Interviewer: The target is a WG containing repeat-containing protein from Mucilaginibacter, with this sequence: MAADNPRKQNVSIVFWPKFNDSVTSTKKRFMNVGSYRVDQQKIIFETGKFIEFDFSVQDTLVFDGKIIVLLDVSGNIRFNRNVYAIDFNGELLWQIERSENLDLIGYCPFISVEAQNPKLVSFNWCGFKFIIDPDTGKVIESIFTK

The starting minibinder is: QQAAAGEEARARRYYREFIRYYARTGDPRAEDILDLFYEYRRSPDASERERIFREILREIEENGFEEFMRLYQ

Designer: Every structure and outcome here is a computed prediction, with nothing measured in a lab.

Interviewer: The first variant puts lysine in place of the binder's Arg12 and methionine in place of Arg42. Arg12, on helix 1, touches the target's Tyr107 and Trp125, while Arg42, on helix 2, has no steady contact. Does that raise binding?

Designer: It doesn't; predicted binding is about flat, so the starting design remains the baseline. Lys12 keeps both partners and adds a hydrogen bond to the target's Val73 backbone, while binder Arg16 loses its salt bridge to target Asp59. One long, positive side chain seems able to replace the other.

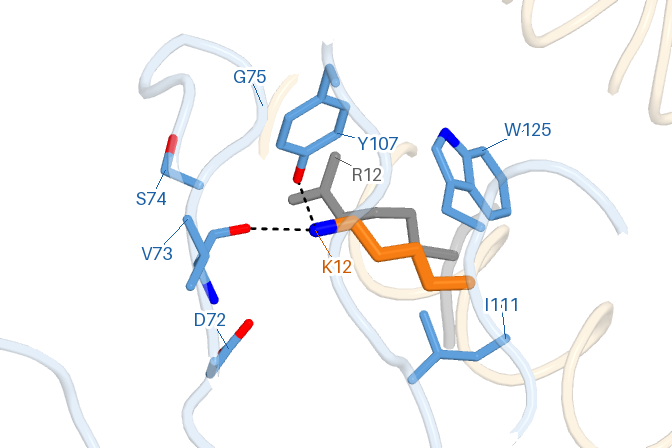
Lysine (orange) in place of Arg12 (gray), with target residues in blue, including Val73, Tyr107 and Trp125. These views use one predicted model apiece and draw its polar contacts as dashes; a bond that most other predictions lack is treated as absent in the text.

Interviewer: Take histidine in place of Arg20, isoleucine in place of Glu31 and tryptophan in place of Arg41. Arg20 and Glu31 form salt bridges with target Glu114 and Lys146 respectively, and Arg41 hydrogen-bonds to the target backbone at Trp125 and Lys146. How does affinity change?

Designer: It probably falls sharply, and no reliable complex is predicted. Removing so many polar links could explain that, though no single swap can be blamed.

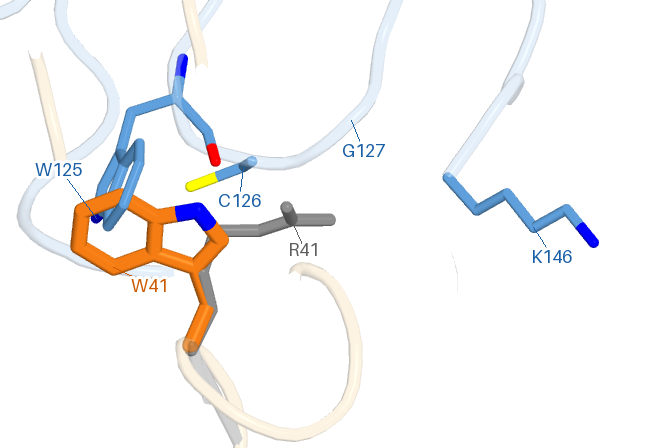
Tryptophan in place of Arg41, overlaid on the baseline pose near target Trp125, Cys126 and Lys146.

Interviewer: Does it damage binding to put valine in place of Ala23, which rests against target Phe123, and tyrosine in place of Asp35, which pairs with target Lys146?

Designer: It does; predicted binding suffers badly, and the binder's placement becomes uncertain. Tyrosine cannot supply aspartate's charge, and branched valine may fit the helix less well than alanine.

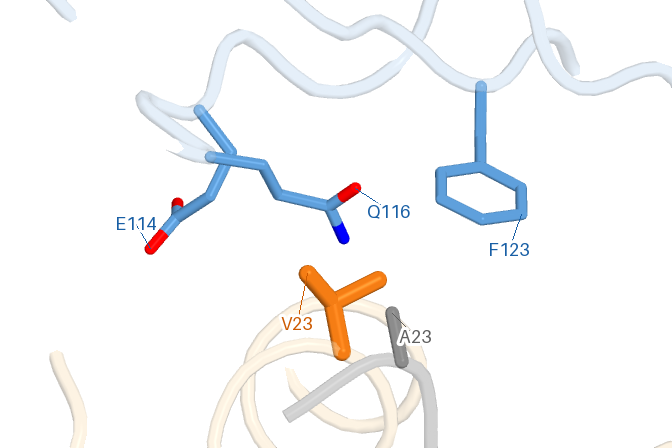
Valine in place of Ala23, beside target Glu114, Gln116 and Phe123.

Interviewer: Is binding lower or higher with tyrosine in place of both Arg20 and Arg41, and glutamate in place of Asp35? The old residues hold the target's Glu114, Trp125 and Lys146.

Designer: Much lower, in the prediction, with no dependable pose. Glutamate preserves the negative charge, so I suspect the loss of the arginines, but these swaps aren't separated.

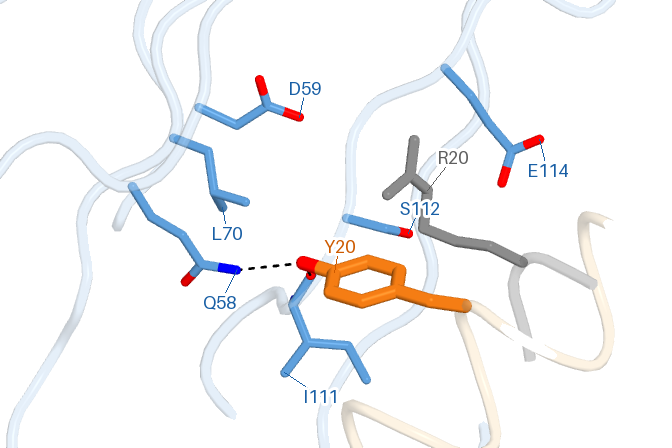
Tyrosine in place of Arg20, near target Asp59, Ser112 and Glu114.

Interviewer: Consider glutamine in place of Arg16, tryptophan in place of Ile19 and tyrosine in place of Arg41. On the target, Arg16 contacts Asp59 and Ile111, Ile19 meets Phe123, and Arg41 holds the backbone. Does this raise binding?

Designer: It doesn't; it greatly lowers predicted binding. No convincing arrangement emerges. Tryptophan may be too bulky at position 19, and tyrosine is unlikely to reproduce Arg41's hydrogen bonds.

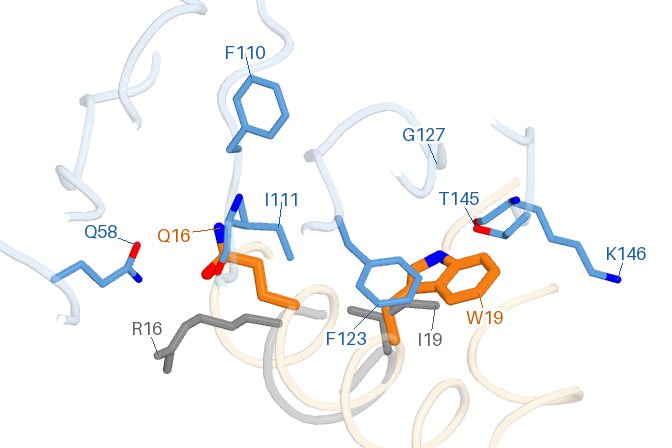
Tryptophan in place of Ile19 and glutamine in place of Arg16, overlaid on the baseline pose near target Ile111 and Phe123.

Interviewer: How does affinity change with methionine in place of Arg12, which hydrogen-bonds to target Tyr107, and leucine in place of Ile19, which touches target Phe123?

Designer: It is predicted to drop. Met12 lies against the target's Tyr107, Pro109 and Trp125 without the hydrogen bond, and Leu19 still reaches Phe123. Binder Ala23 loses touch with that ring, and Arg16 loses its hydrogen bond to target Ile111 and cedes target Asp59 to Arg20. Helix 1 may be seated less well.

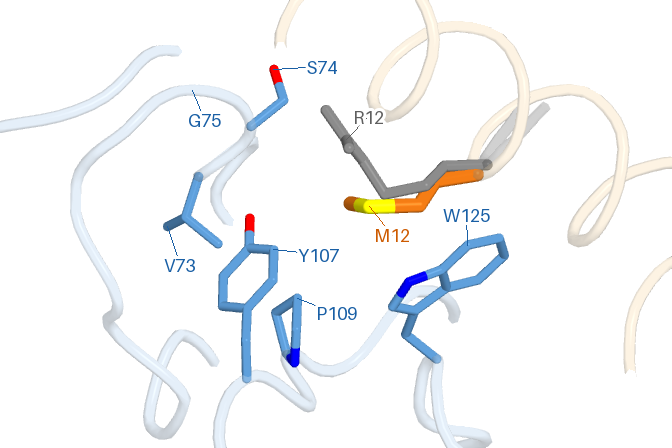
Methionine in place of Arg12, beside target Tyr107, Pro109 and Trp125.

Interviewer: Now lysine in place of Arg12, by target Tyr107, comes with leucine in place of Tyr15 and aspartate in place of the noncontacting Arg42. Tyr15 touches target Ile111 and Trp125 and hydrogen-bonds to the Lys146 backbone. Is binding damaged?

Designer: It is; modelled binding suffers severely, leaving no trustworthy pose. Lys12 is tolerated in the first variant, so suspicion falls on losing Tyr15's ring and hydroxyl, or on reversing the charge at 42.

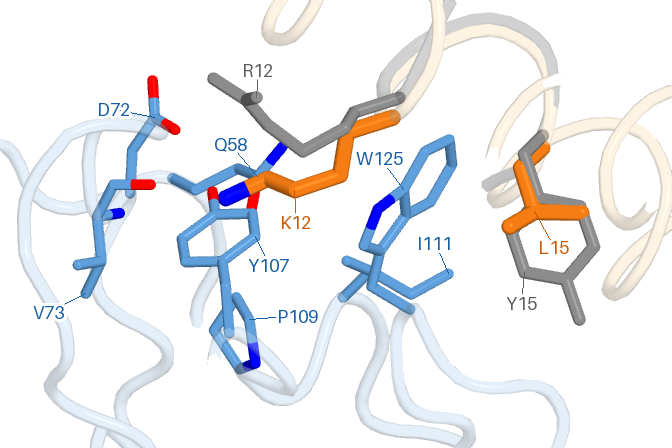
Lysine in place of Arg12 and leucine in place of Tyr15, overlaid on the baseline pose near target Tyr107, Ile111 and Trp125.

Interviewer: Is binding lower or higher with aspartate in place of Ala11, proline in place of Arg12 and glutamine in place of Asp35? On the target, Ala11 grazes Trp125, Arg12 contacts Tyr107 and Trp125, and Asp35 pairs with Lys146.

Designer: Far lower, by prediction, and the binder finds no clear position. Proline probably disrupts helix 1, while the other swaps put a charge near an aromatic ring and remove a salt bridge.

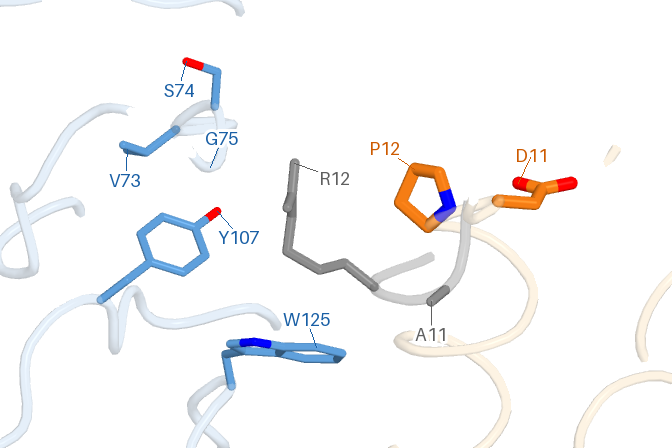
Proline in place of Arg12 and aspartate in place of Ala11, overlaid on the baseline pose near target Tyr107 and Trp125.

Interviewer: What about methionine in place of Glu7, lysine in place of Arg12 and threonine in place of the loop residue Pro44? Only Arg12 has steady target contacts, with Tyr107 and Trp125. Does binding rise?

Designer: It does in the prediction, and all three swaps enter the baseline. Lys12 forms a salt bridge with target Asp72, hydrogen-bonds to Tyr107 and the Val73 backbone, and touches Trp125. Binder Tyr15, Ile19 and Arg20 gain contacts with target Gly127, Thr145 and Phe123 respectively, while Arg16 and Glu31 lose their salt bridges. Lys12 brings no gain in the first variant, so Met7 or Thr44 may help indirectly, although neither steadily touches the target.

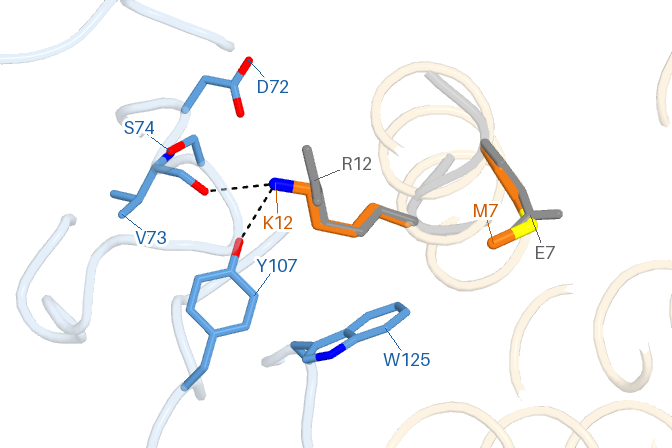
Lysine in place of Arg12 and methionine in place of Glu7, with the old binder overlaid on the new pose near target Asp72, Val73 and Tyr107.

Interviewer: How does affinity respond to aspartate in place of Glu17, which has no steady contact, and glutamate in place of Ile19, which lies against target Phe123 and Thr145?

Designer: It probably plunges, with no credible complex predicted. Burying a charge against Phe123 is likely costly, and aspartate also suits helices less well than glutamate.

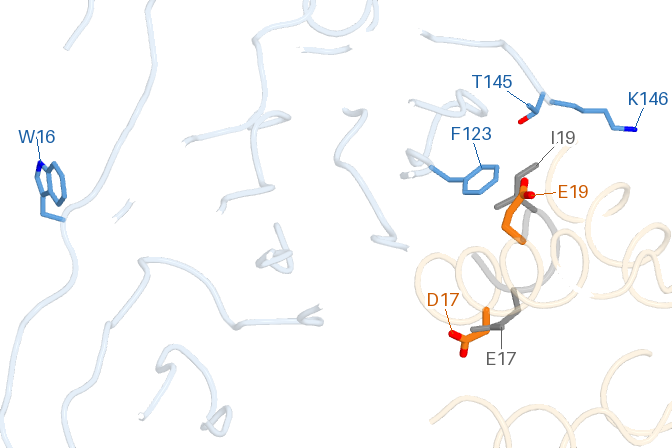
Glutamate in place of Ile19 and aspartate in place of Glu17, with target Phe123 and Thr145.

Interviewer: Take glutamate in place of Lys12, the partner of target Asp72, with lysine in place of Arg24 and proline in place of Tyr72, both lacking steady contacts. Does binding suffer?

Designer: It does, heavily, and the prediction settles on no firm pose. Glutamate could repel target Asp72, and proline could disturb the end of helix 4.

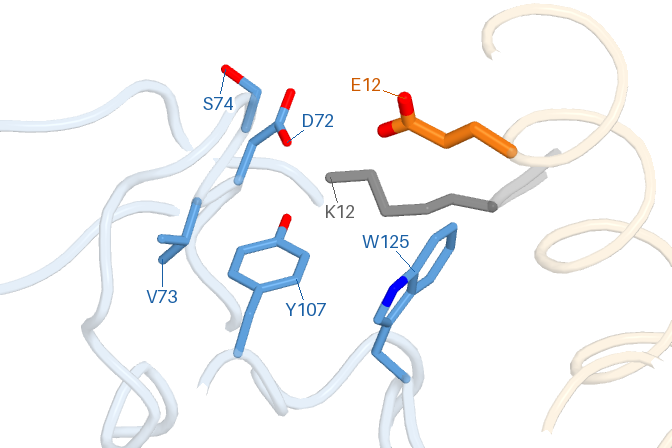
Glutamate in place of Lys12, near target Asp72, Tyr107 and Trp125.

Interviewer: On helix 2, Glu31 touches target Lys146 and Tyr40 touches target Trp125. Is binding lower or higher with histidine in place of Glu31 and phenylalanine in place of Tyr40?

Designer: Much lower, as computed. Both new residues keep those contacts, although binder Tyr22 loses target Lys146 and Arg41 loses target Cys126. Such modest changes don't explain so large a fall.

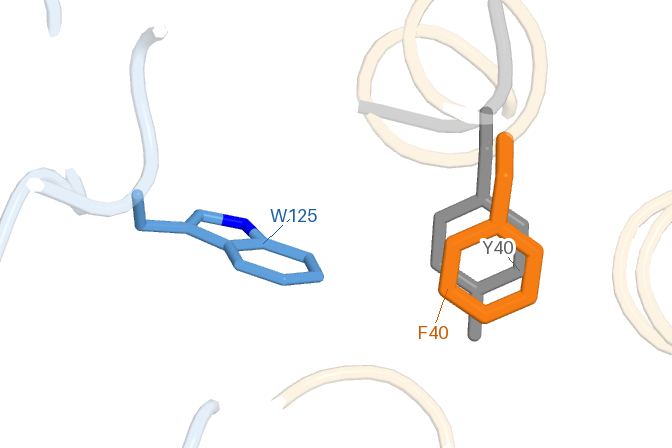
Phenylalanine in place of Tyr40, beside target Trp125.

Interviewer: Does binding rise with leucine in place of Tyr15, aspartate in place of Ala23 and arginine in place of Glu67? On the target, Tyr15 contacts Ile111, Trp125 and Gly127, and Ala23 meets Phe123. Glu67 has no steady partner there.

Designer: It doesn't; predicted binding falls steeply. Leu15 keeps the nonpolar contacts but loses the hydrogen bond to the Gly127 backbone. Asp23 bonds with target Gln116 and Lys129, yet sits near the like charge of Glu114. Either change could matter, as could the charge reversal at 67.

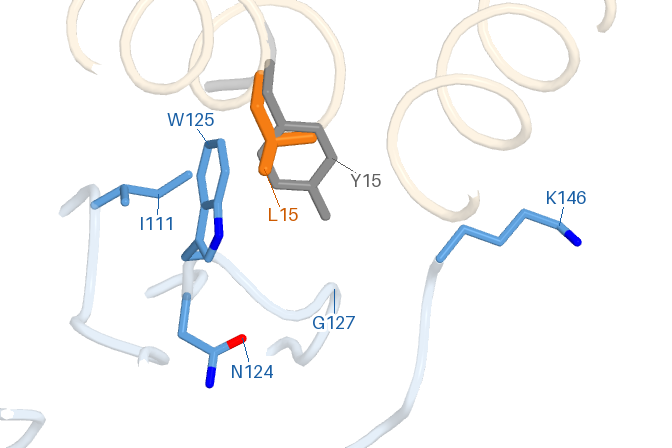
Leucine in place of Tyr15, near target Ile111, Trp125 and Gly127.

Interviewer: How does affinity change with valine in place of the noncontacting Glu17 and tyrosine in place of Arg41, which bonds to the target backbone at Trp125 and Lys146?

Designer: It is expected to fall a long way, and the pose is unresolved. Every variant so far that replaces Arg41 fares this way, suggesting its hydrogen bonds matter, though each carries other swaps.

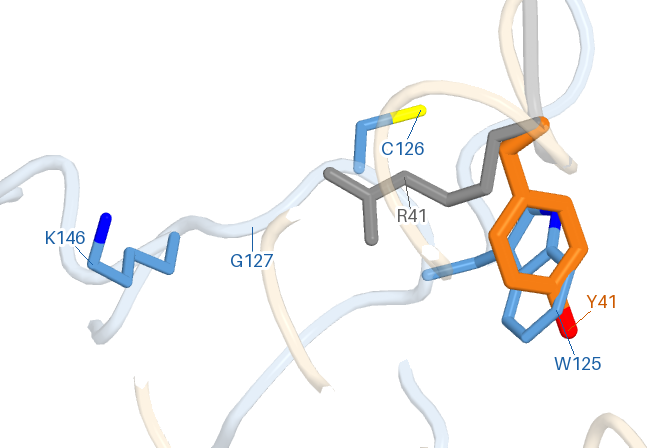
Tyrosine in place of Arg41, overlaid on the baseline pose near target Trp125, Cys126 and Lys146.

Interviewer: Is binding harmed by glycine in place of Lys12 and valine in place of Tyr72? Lys12 reaches target Asp72, Val73, Tyr107 and Trp125, while binder Tyr72 has no steady contact.

Designer: It is; predicted binding is far weaker, with no secure placement. Glycine has no side chain to make those contacts and may also loosen the helix.

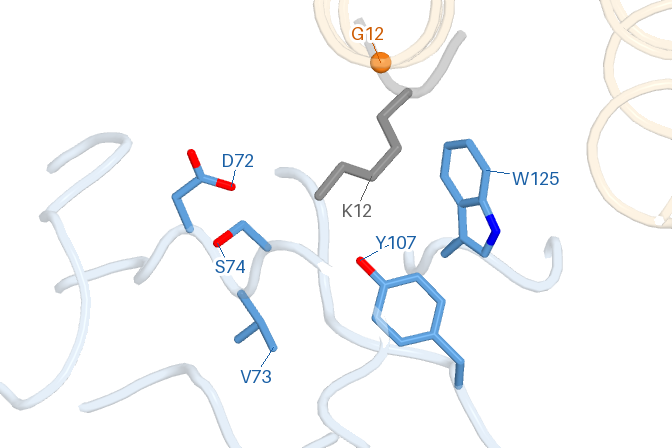
Glycine in place of Lys12, near target Asp72, Val73 and Tyr107.

Interviewer: Is binding lower or higher with aspartate in place of Ala23, against target Phe123, and alanine in place of Leu34, against target Lys146?

Designer: Higher, in the prediction, and both swaps join the baseline. Asp23 keeps Phe123 and adds a hydrogen bond to target Gln116 and a salt bridge to Lys129. Ala34 still touches Lys146, binder Glu31 regains its salt bridge there, and Tyr15 shifts its hydrogen bond back to that residue's backbone. The smaller alanine may give Lys146 room. Asp23 also appears in a much poorer variant, with Leu15 and close to target Glu114, so any benefit seems to depend on its surroundings.

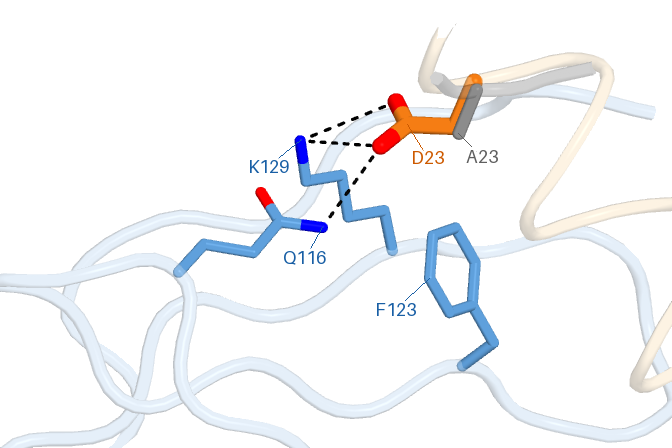
Aspartate in place of Ala23, beside target Gln116, Phe123 and Lys129.

Interviewer: Does binding rise with lysine in place of Tyr15, now against target Ile111, Trp125 and Lys146, and valine in place of Ile19, against target Phe123?

Designer: It doesn't; computed binding drops greatly, and no reliable complex forms. Lysine brings a charge to a largely nonpolar patch and valine has less reach, so both may weaken the packing.

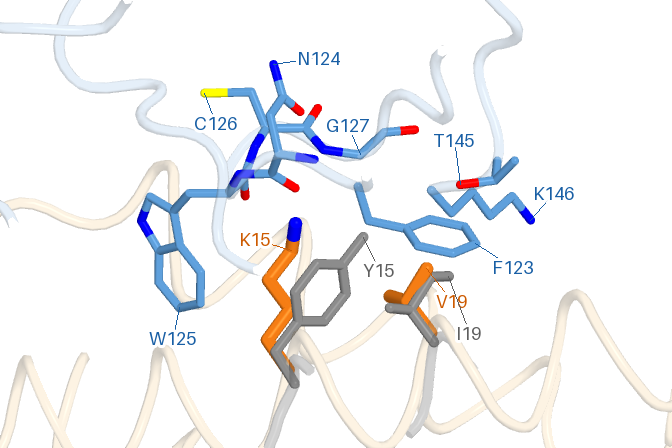
Lysine in place of Tyr15 and valine in place of Ile19, overlaid on the baseline pose near target Phe123, Trp125 and Lys146.

Interviewer: How does affinity change with alanine in place of Phe37, on helix 2, and valine in place of Phe68, on helix 4? Neither steadily touches the target.

Designer: It is predicted to fall sharply. Ala37 only brushes target Trp125, binder Ala34 loses target Lys146, and Asp23 comes near the negative Glu114 of the target. The phenylalanines may support the binder's own fold, keeping its contact helices aligned.

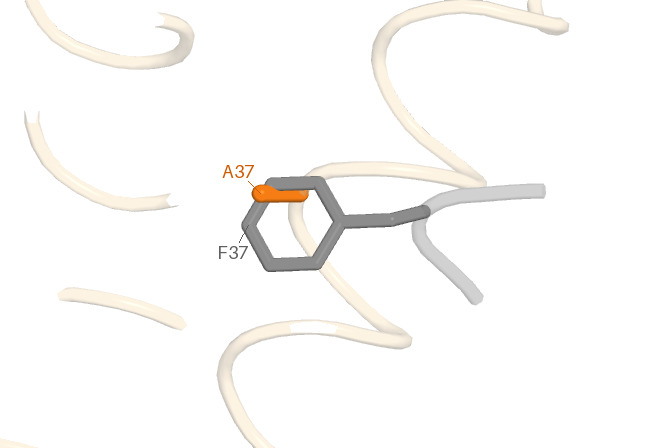
Alanine in place of Phe37, with no target residue near enough to draw.

Interviewer: Which design comes out best overall?

Designer: The one carrying Met7, Lys12, Asp23, Ala34 and Thr44. It is predicted to bind far better than the start, with a confidently modelled interface. Its sequence is: QQAAAGMEARAKRYYREFIRYYDRTGDPRAEDIADLFYEYRRSTDASERERIFREILREIEENGFEEFMRLYQ

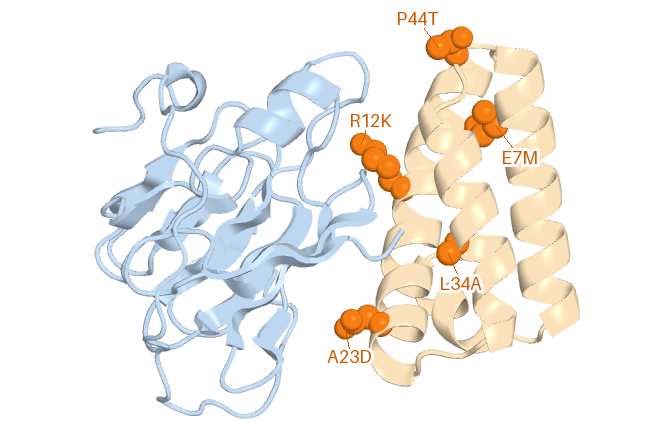
The whole final complex, with the target pale blue, the binder pale orange and side chains that differ from the start as orange spheres.

Interviewer: What does this target want from a binder?

Designer: On helix 1, the predictions favor a long, positive side chain at 12 for target Tyr107 and the Val73 backbone, tyrosine at 15 for Ile111 and Trp125, and isoleucine at 19 for Phe123. Binder Arg16 lies against target Ile111 and Ser112, Arg20 pairs with Glu114, and Asp23 can engage Gln116 and Lys129, preferably staying clear of Glu114.

On helix 2, they favor surrounding target Lys146 with acids at 31 and 35 and, alongside Asp23, a small residue at 34. Binder Tyr38 and Tyr40 cover target Phe144 and Trp125, and Arg41 holds the target backbone.

They disfavor proline, glycine or an acid at 12, losing the ring at 15, charge or bulk at 19, aromatics at 41, and shrinking the binder's Phe37 and Phe68 together. Since every variant combines swaps, each preference remains an inference.